# An antibody against a helix-turn-helix regulator

The target is a helix-turn-helix transcriptional regulator from Gammaproteobacteria, possibly one domain of it.

Target sequence: MFSERLKKLRTEQGLTLEALAVKVDSTKSYIWELEKNNDKKPSADLVNKLAKELGTTVEYMLGADHDDKDMVFFREYKSLSDPTKKQLQGMLKVLRQGAKDDDSDS

Starting antibody Fv: VH: EVQLVESGGGVVQPGGSLRLSCVASGFTLSDYSMNWVRQAPGKGLEWVAFVAPRLGNKYYAESVRGRFTISRDDSKNTVFLQMDSLRPEDTAIYYCAKLDLIYEGGDWFPVIGHWGQGTLVTVSS VL: QSALTQPASVSGSPGQSITISCTGTSSDIGAYNEVSWYRQHPGEAPKAIIFDVSKRPSGISNRFSGSKFGNTASLTISGLQAEDEADYYCAAKASDGGWLFGGGTKVTVL

A model of the two together, with the target as the first chain:
């Protein structure tokens, strides 16, 4: 979860691995390792720098490794619950339907 | 359905200015990076500028740096390109384009996956 | 004018395979797998047909395949059809975070 979020956030900002590494005083190799290996534990200082340079929060970057966060992503896909989750499910349904090779517009 | 509609193109003399607009619909603009890509008549594609979501980081091709400014107004679902000090070589169709992030095999991959139909800018000498 | 080098034109007969090359440097195609290909029919906007060197977006025929060796990416169109007649552009991520485009290749179906 952290690794996928890091990769997505970096890509959204238009940053190469090298460019991000320079901005957070790290190395290309270490950032690559963080994107590859979800079990890697970056220092608190590095996570703070990453959150700043990627326009997100430390909570968002780290909270994805909780069982509840993973469960929300996959289980919101597989099961339905309370109003906030219903809104997310509605968004996921629209995105999935638009991303399918259905080619139909509703 | 993703739609990008450019406007603001026209004819201008060298040294003049134009502001292009790109109205987005069918997706949440504030979640996505946006590009301008241009194509001179009978020529190939040239990437021009990029604006990131959230922080609004901006990147420019060297050919336009210092003269063009990309910006976004997410509340209006609109991306802009302010073009100053225009030159005849800036004559082109200007495309607004969305950077898609495709999820595949547990990873995210970028591609300029949605394009508008473009707006023509002519800088006559 | 273009940072990536493509042949100006390639032609083939229906049913044949053609390959378009795209040569960059160790700082772009050689450094990153963010390599994509775009098809443009006359009067239309470009359409992505390959991303990440070899992957196809949804709806793109498996007749289109991509590869990379060293600083050169390649697009292969197998089973050439009349609708494949178009301009094709490669694109690659640059070290400064921008995108580089090739000069384009006109594909003619004979």
């Amino acid at each position: 979860m952290f690794s996928e979020r890091l990769k997505k956030l970096r890509t959204e900002q238009g940053l190469t691995l090298e460019a991000l590494a320079v901005k957070v005083d790290s190395t290309k190799s270490y950032i690559w390792e963080l994107e590859k290996n979800n079990d890697k534990k970056p220092s608190a200082d590095l996570v703070n720098k990453l959150a700043k340079e990627l326009g997100t929060t430390v909570e968002y970057m780290l909270g994805a490794d909780h069982d509840d966060k993973d469960m929300v992503f996959f289980r919101e896909y597989k099961s339905l619950s309370d109003p906030t989750k219903k809104q997310l499910q509605g968004m996921l349904k629209v995105l999935r339907q638009g991303a399918k090779d259905d080619d139909s517009d509703s | 359905e993703v739609q990008l509609v450019e406007s603001g193109g026209g004819v201008v003399q060298p040294g003049g200015s134009l502001r292009l607009s790109c109205v987005a619909s069918g997706f949440t603009l504030s979640d996505y990076s946006m590009n301008w890509v241009r194509q001179a008549p009978g020529k190939g594609l040239e990437w021009v500028a990029f604006v990131a979501p959230r922080l609004g980081n901006k990147y420019y091709a060297e050919s336009v740096r210092g003269r063009f400014t990309i910006s976004r107004d997410d509340s209006k679902n609109t991306v802009f390109l302010q073009m100053d000090s225009l030159r005849p070589e800036d004559t082109a169709i200007y495309y607004c384009a969305k950077l898609d992030l495709i999820y595949e095999g547990g990873d995210w991959f970028p591609v300029i996956g949605h394009w508008g139909q473009g707006t023509l800018v002519t800088v006559s000498s | 004018q273009s940072a990536l080098t493509q042949p100006a034109s390639v032609s083939g007969s229906p049913g044949q395979s053609i390959t378009i090359s795209c040569t960059g440097t160790s700082s772009d195609i050689g450094a990153y797998n963010e390599v994509s290909w775009y098809r443009q029919h006359p009067g239309e906007a470009p359409k992505a047909i390959i991303f990440d060197v070899s992957k196809r977006p949804s709806g793109i025929s498996n007749r289109f395949s991509g590869s990379k060796f060293g600083n050169t990416a390649s697009l292969t169109i197998s089973g050439l059809q009349a609708e494949d007649e178009a301009d094709y552009y490669c694109a690659a991520k640059a070290s400064d975070g921008g995108w580089l485009f090739g000069g384009g290749t006109k594909v003619t179906v004979l």

Numbering is sequential along each chain. Antibody residues are marked heavy or light; all others belong to the target. The structures are computed, and every verdict on binding is a prediction drawn from a modelled interface.

The site follows a charged helix from Glu4 to Gln13, continues through the Gly14–Thr16 loop, and takes in Leu54 and Gly55 at the end of another helix. CDR-H3 lies along the charged helix, CDR-H2 surrounds Glu12, Gln13 and Gly14, and CDR-L1 reaches Thr16. Each trial is compared with the parent sequence, the best design up to that point.

## Trial 1

Heavy phenylalanine 50 to tyrosine is paired with light tyrosine 32 to asparagine. The original rings rest against Gln13 and Gly14, and against Thr16, respectively. The variant ranks lower and is dropped. Heavy Tyr50 keeps only Gly14, and light Asn32 makes no lasting contact, so lost packing at either position could be responsible.

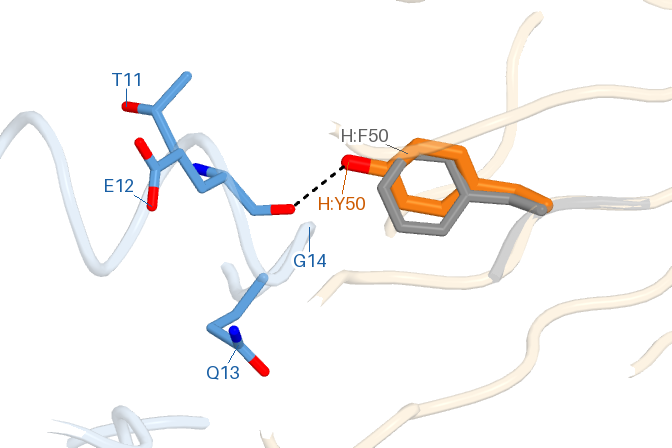
Heavy phenylalanine 50 to tyrosine near Gln13 and Gly14, with the old side chain gray, the new one orange and target residues blue. These views use one predicted model apiece and draw its polar contacts as dashes; some don't hold up in repeat predictions, and the text doesn't count them.

## Trial 2

The substitutions are heavy alanine 52 to histidine and light tyrosine 32 to phenylalanine, at positions touching Gln13 and Thr16, respectively. Predicted affinity falls sharply, and the parent stays. No reliable pose emerges. A ring may not fit where alanine's methyl group sits, although the missing tyrosine hydroxyl could also matter.

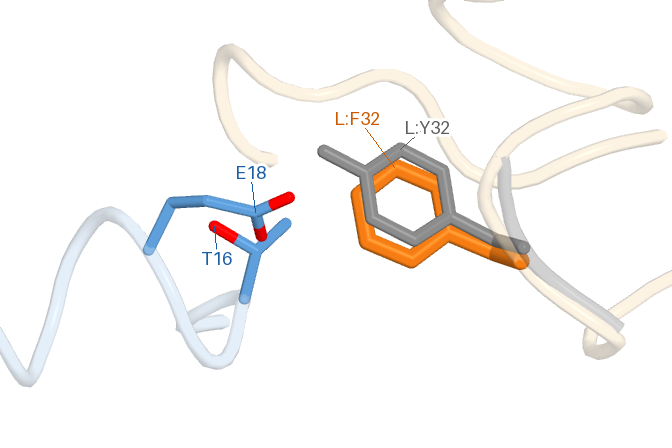
Light tyrosine 32 to phenylalanine, overlaid on the parent pose near Thr16 and Glu18.

## Trial 3

Heavy asparagine 57 to arginine alters a CDR-H2 residue hydrogen-bonded to Gln13, while light proline 57 to leucine alters one with no regular target contact. The pair is predicted to bind better and becomes the parent sequence.

Heavy Arg57 keeps the Gln13 bond, lies against Leu15, and reaches Glu53 with both a salt bridge and a backbone hydrogen bond. These additions plausibly outweigh the like charge of nearby Lys23. Light Leu57 stays out of contact, making arginine the likelier contributor, though neither is tested alone.

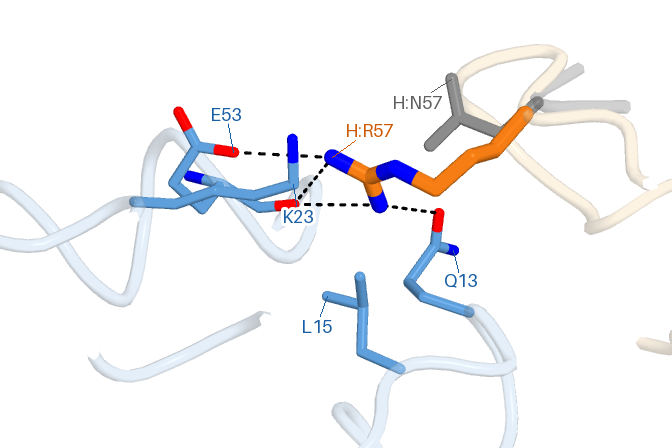
Heavy asparagine 57 to arginine among Gln13, Leu15, Lys23 and Glu53.

## Trial 4

Heavy serine 33 to valine accompanies heavy arginine 54 to tyrosine. The serine hydrogen-bonds to the Glu12 backbone; the arginine forms a salt bridge with Glu12 and hydrogen bonds to the Leu54 and Gly55 backbone. A large predicted loss rules the pair out. The pose is uncertain, but valine has no hydroxyl and tyrosine no positive charge, so both links to Glu12 are probably forfeited.

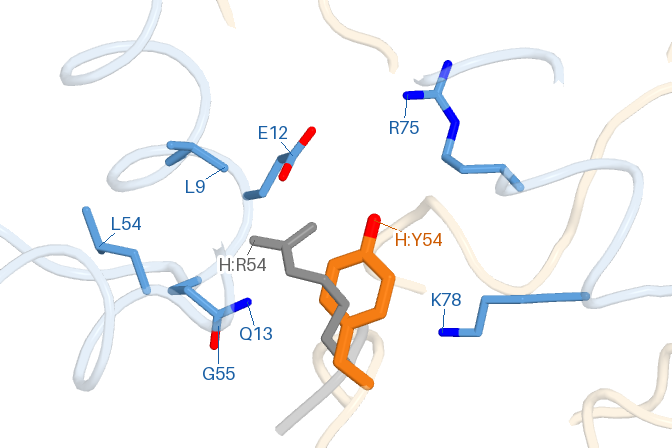
Heavy arginine 54 to tyrosine, overlaid on the parent pose near Glu12, Leu54 and Gly55.

## Trial 5

Heavy alanine 52 to valine enlarges a residue against Gln13. Heavy tyrosine 59 to tryptophan replaces a ring that touches Gly14 and hydrogen-bonds to the Gln13 backbone. This is computed to be strongly unfavorable and is discarded.

Heavy Val52 still meets Gln13, but heavy Trp59 retains only Gly14. Heavy Phe50 and heavy Arg57 both lose Gln13, and the arginine also leaves Leu15. Added bulk seems to disturb a closely fitted cluster.

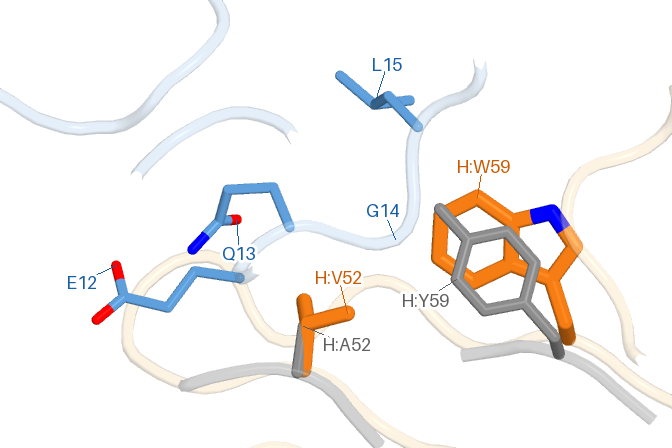
Heavy tyrosine 59 to tryptophan and heavy alanine 52 to valine beside Gln13 and Gly14.

## Trial 6

Heavy arginine 54 to leucine changes the residue linking Glu12 to the Leu54 and Gly55 backbone. It comes with heavy leucine 101 to arginine, at a CDR-H3 position against Thr11 and Glu12. The variant ranks far lower and is set aside.

Heavy Leu54 only grazes Gln13, Gly55 and Lys78. Heavy Arg101 forms its own salt bridge with Glu12, but gives up Thr11 and sits near the positive Lys8; heavy Trp108 loses Glu4. Supplying the charge from another loop apparently cannot replace the original network.

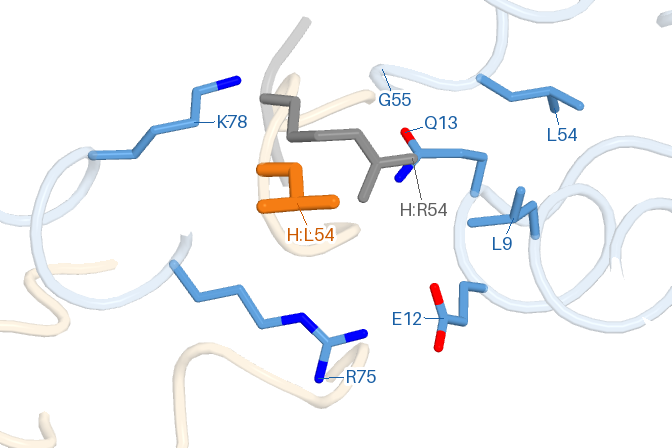
Heavy arginine 54 to leucine near Glu12, Gln13, Leu54, Gly55 and Lys78.

## Trial 7

CDR-H3 receives heavy tyrosine 103 to phenylalanine and heavy aspartate 107 to proline. The tyrosine hydrogen-bonds to Glu4, and the aspartate forms a salt bridge with Lys7. Predicted affinity falls, so neither is kept. Both new residues touch the same partners without the polar bonds, and heavy Trp108 loses Glu4. Nonpolar contact alone seems a poor match for these charged side chains.

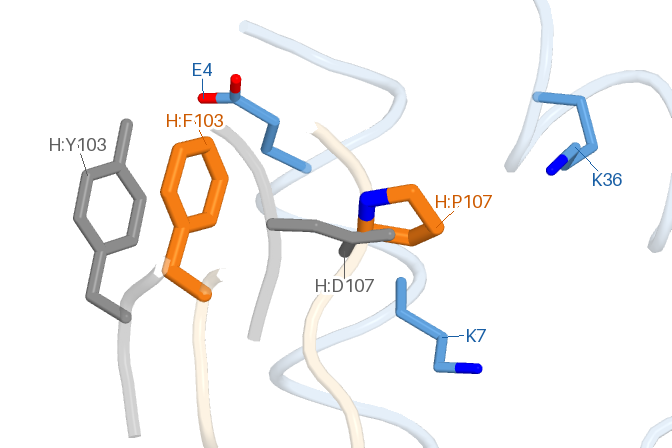
Heavy aspartate 107 to proline and heavy tyrosine 103 to phenylalanine near Glu4, Lys7 and Lys36.

## Trial 8

Light asparagine 33 to aspartate is combined with light lysine 93 to arginine. The asparagine has no lasting target contact, while the lysine hydrogen-bonds to the Gly14 backbone. The result is a predicted gain, and both enter the parent sequence. Neither new side chain holds a steady contact, although heavy Leu55 now meets Gln13. The contacts offer no clear explanation.

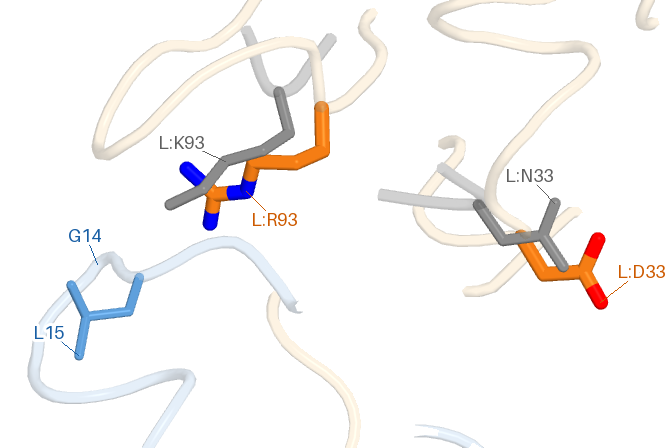
Light lysine 93 to arginine and light asparagine 33 to aspartate, with Gly14 and Leu15.

## Trial 9

Heavy tryptophan 108 to tyrosine changes a ring lying against Glu4 and Lys8, at a position whose backbone bonds to Lys7. Light aspartate 96 to proline changes a hydrogen-bond partner of Thr16. Predicted affinity is about level, and the parent is retained. Heavy Tyr108 preserves tryptophan's contacts, while light Pro96 merely brushes Gly14, Thr16 and Ala19. The Thr16 bonds may be dispensable, unless the two effects cancel.

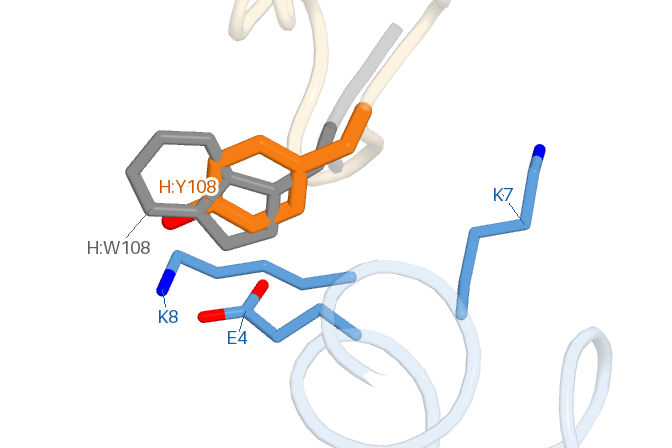
Heavy tryptophan 108 to tyrosine beside Glu4, Lys7 and Lys8.

## Trial 10

Heavy phenylalanine 50 to histidine is tried with heavy leucine 99 to phenylalanine. The original ring covers Gln13 and Gly14; the leucine just reaches Thr11. The design is predicted to bind much worse and is dropped.

Heavy His50 only skims Gly14, and heavy Phe99 finds no steady partner. Light Arg93 gains Thr16, but heavy Tyr103 and heavy Trp108 lose packing against Glu4, and the tryptophan's Lys7 bond disappears. As with tyrosine, a more polar ring at heavy 50 loses Gln13, while the bulkier heavy 99 may shift CDR-H3.

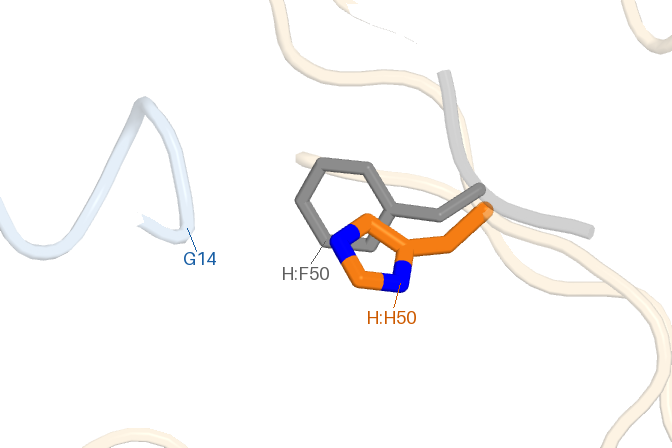
Heavy phenylalanine 50 to histidine beside Gly14.

## Trial 11

Heavy alanine 52 to isoleucine, against Gln13, joins heavy aspartate 107 to glycine, at the salt bridge to Lys7. The parent stands after a steep predicted loss. The variant cannot be placed reliably. Glycine removes the charge, and isoleucine, like histidine and valine, may crowd Gln13, though no enlargement of heavy 52 is tested alone.

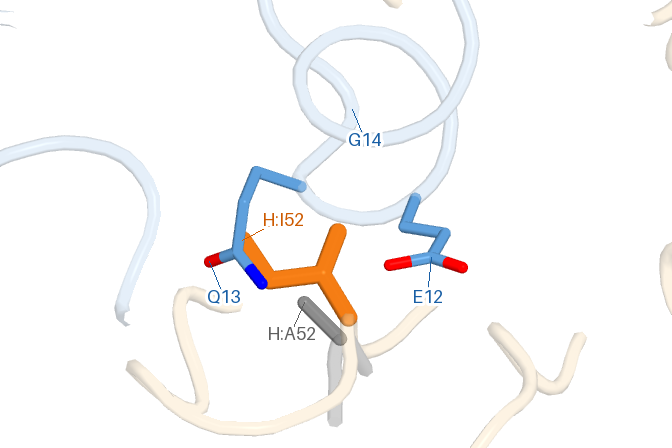
Heavy alanine 52 to isoleucine, overlaid on the parent pose near Glu12, Gln13 and Gly14.

## Trial 12

The substitutions are heavy leucine 55 to phenylalanine and heavy glycine 106 to tyrosine. The leucine nestles against Gln13, Leu54 and Gly55, and the glycine is marginally in contact with Glu4. The pair ranks lower and is not adopted. Heavy Phe55 keeps only Gly55. Heavy Tyr106 hydrogen-bonds to Glu76 and heavy Tyr103 reaches Lys78, but these outlying contacts apparently fail to make up for leucine's fit.

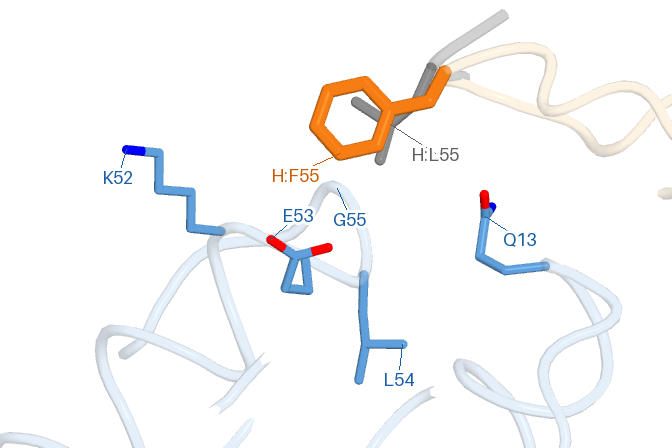
Heavy leucine 55 to phenylalanine near Gln13, Leu54 and Gly55.

## Trial 13

Heavy leucine 55 to arginine revisits the contact with Gln13, Leu54 and Gly55, alongside light glutamate 34 to asparagine, at a position grazing Arg10. The combination is computed to be highly unfavorable, leaving the parent in place.

Heavy Arg55 bonds to the Lys52 backbone but, like phenylalanine, loses Leu54, suggesting that leucine's shape suits this spot. Light Asn34 has no steady contact, and heavy Trp108 loses its Lys7 bond. Removing an acid near Arg10 may add to the cost.

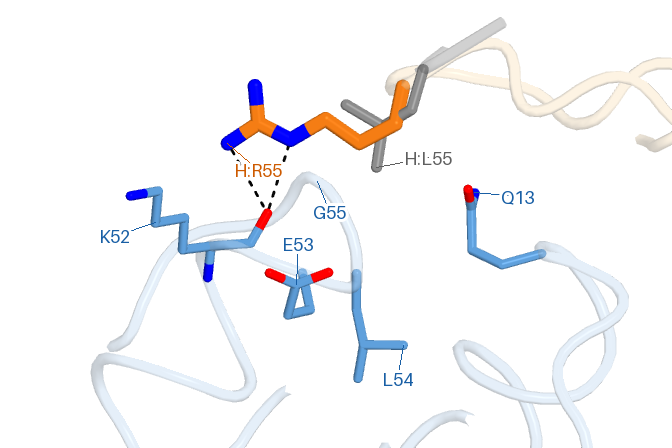
Heavy leucine 55 to arginine near Gln13, Lys52, Leu54 and Gly55.

## Trial 14

Heavy aspartate 107 to glutamate lengthens the salt-bridge partner of Lys7. Light arginine 93 to lysine restores the starting residue where arginine has no regular contact. Predicted affinity rises, and the pair is carried forward.

Heavy Glu107 lies along Lys7 and forms salt bridges with both Lys7 and Lys36, whereas light Lys93 only brushes Gly14. An extra methylene probably brings the second lysine within reach, consistent with the predicted losses in variants carrying uncharged proline or glycine here.

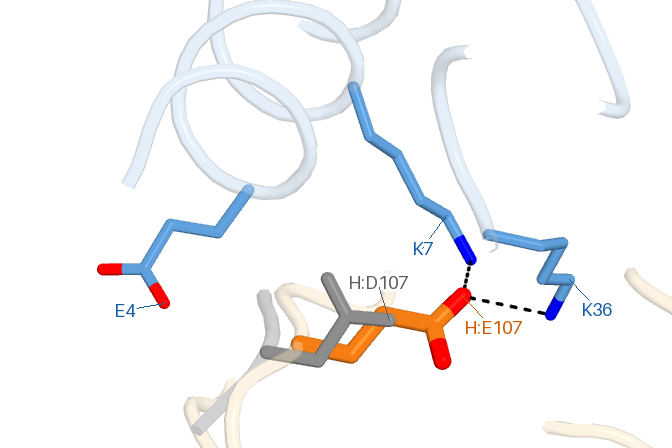
Heavy aspartate 107 to glutamate near Glu4, Lys7 and Lys36.

## Trial 15

Heavy phenylalanine 109 to leucine is paired with light tyrosine 32 to phenylalanine. The former position skims Lys7, and the latter rests against Thr16. The variant is predicted to bind worse and is discarded. Both contacts persist, but heavy Trp108 loses Glu4 and its bond to Lys7. The ring at heavy 109 may brace its neighbor, although a role for the light tyrosine's hydroxyl remains possible.

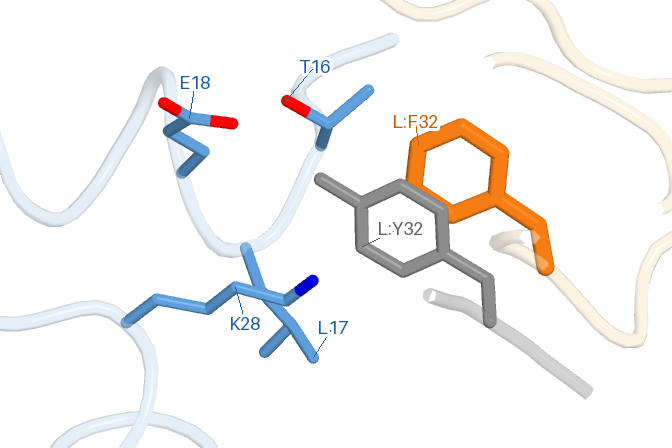
Light tyrosine 32 to phenylalanine near Thr16, Leu17, Glu18 and Lys28.

## Trial 16

Heavy aspartate 31 to glutamate changes a residue at the fringe of Glu12. Light glycine 97 to alanine changes one sharing a backbone hydrogen bond with Gly14. The ranking is essentially unchanged, so the parent remains. Heavy Glu31 stays peripheral and light Ala97 loses the bond, which may therefore contribute little.

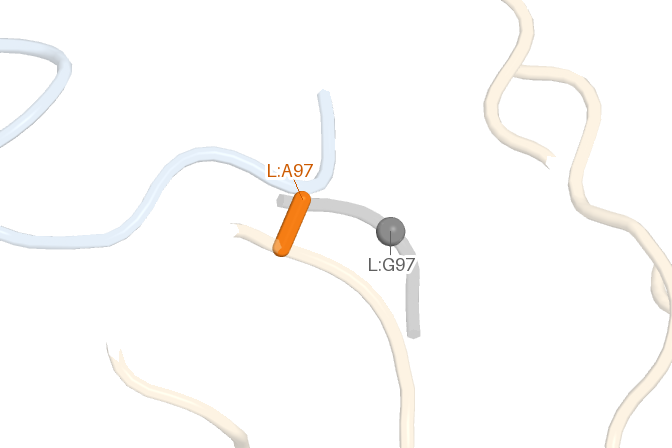
Light glycine 97 to alanine, with no target residue close enough to draw.

## What the target wants

The best design comes from trial 14. It ranks far above the start, has a confidently predicted interface, and carries heavy Arg57, heavy Glu107, light Asp33 and light Leu57.

Final sequence: VH: EVQLVESGGGVVQPGGSLRLSCVASGFTLSDYSMNWVRQAPGKGLEWVAFVAPRLGRKYYAESVRGRFTISRDDSKNTVFLQMDSLRPEDTAIYYCAKLDLIYEGGEWFPVIGHWGQGTLVTVSS VL: QSALTQPASVSGSPGQSITISCTGTSSDIGAYDEVSWYRQHPGEAPKAIIFDVSKRLSGISNRFSGSKFGNTASLTISGLQAEDEADYYCAAKASDGGWLFGGGTKVTVL

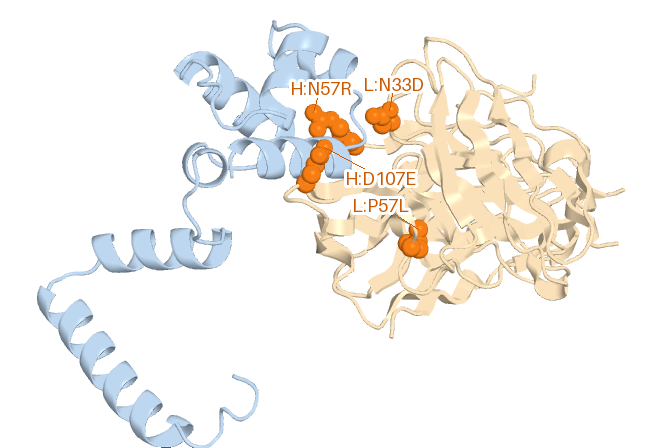
The final complex, with the target pale blue, the antibody pale orange and side chains differing from the start as orange spheres.

The predictions favor long, charged side chains that reach several partners: heavy Arg54 for Glu12 and the Leu54–Gly55 backbone, heavy Arg57 for Gln13 and Glu53, and heavy Glu107 for Lys7 and Lys36. Around Gln13 and Gly14 they favor a close fit, with a small heavy Ala52, a nonpolar heavy Phe50, a branched heavy Leu55 and the hydrogen-bonding heavy Tyr59.

Along the charged helix, the preferred design keeps hydroxyls at heavy 33 and 103, leucine at heavy 101, and aromatic rings at heavy 108 and 109. Light Tyr32 covers Thr16, while the CDR-L3 hydrogen bonds appear more negotiable.

Because the substitutions come in pairs, these individual preferences are inferences. Taken together, the predictions advise against crowding Gln13, removing the polar partners of Glu4, Lys7 and Glu12, or trading central packing for contacts at the rim.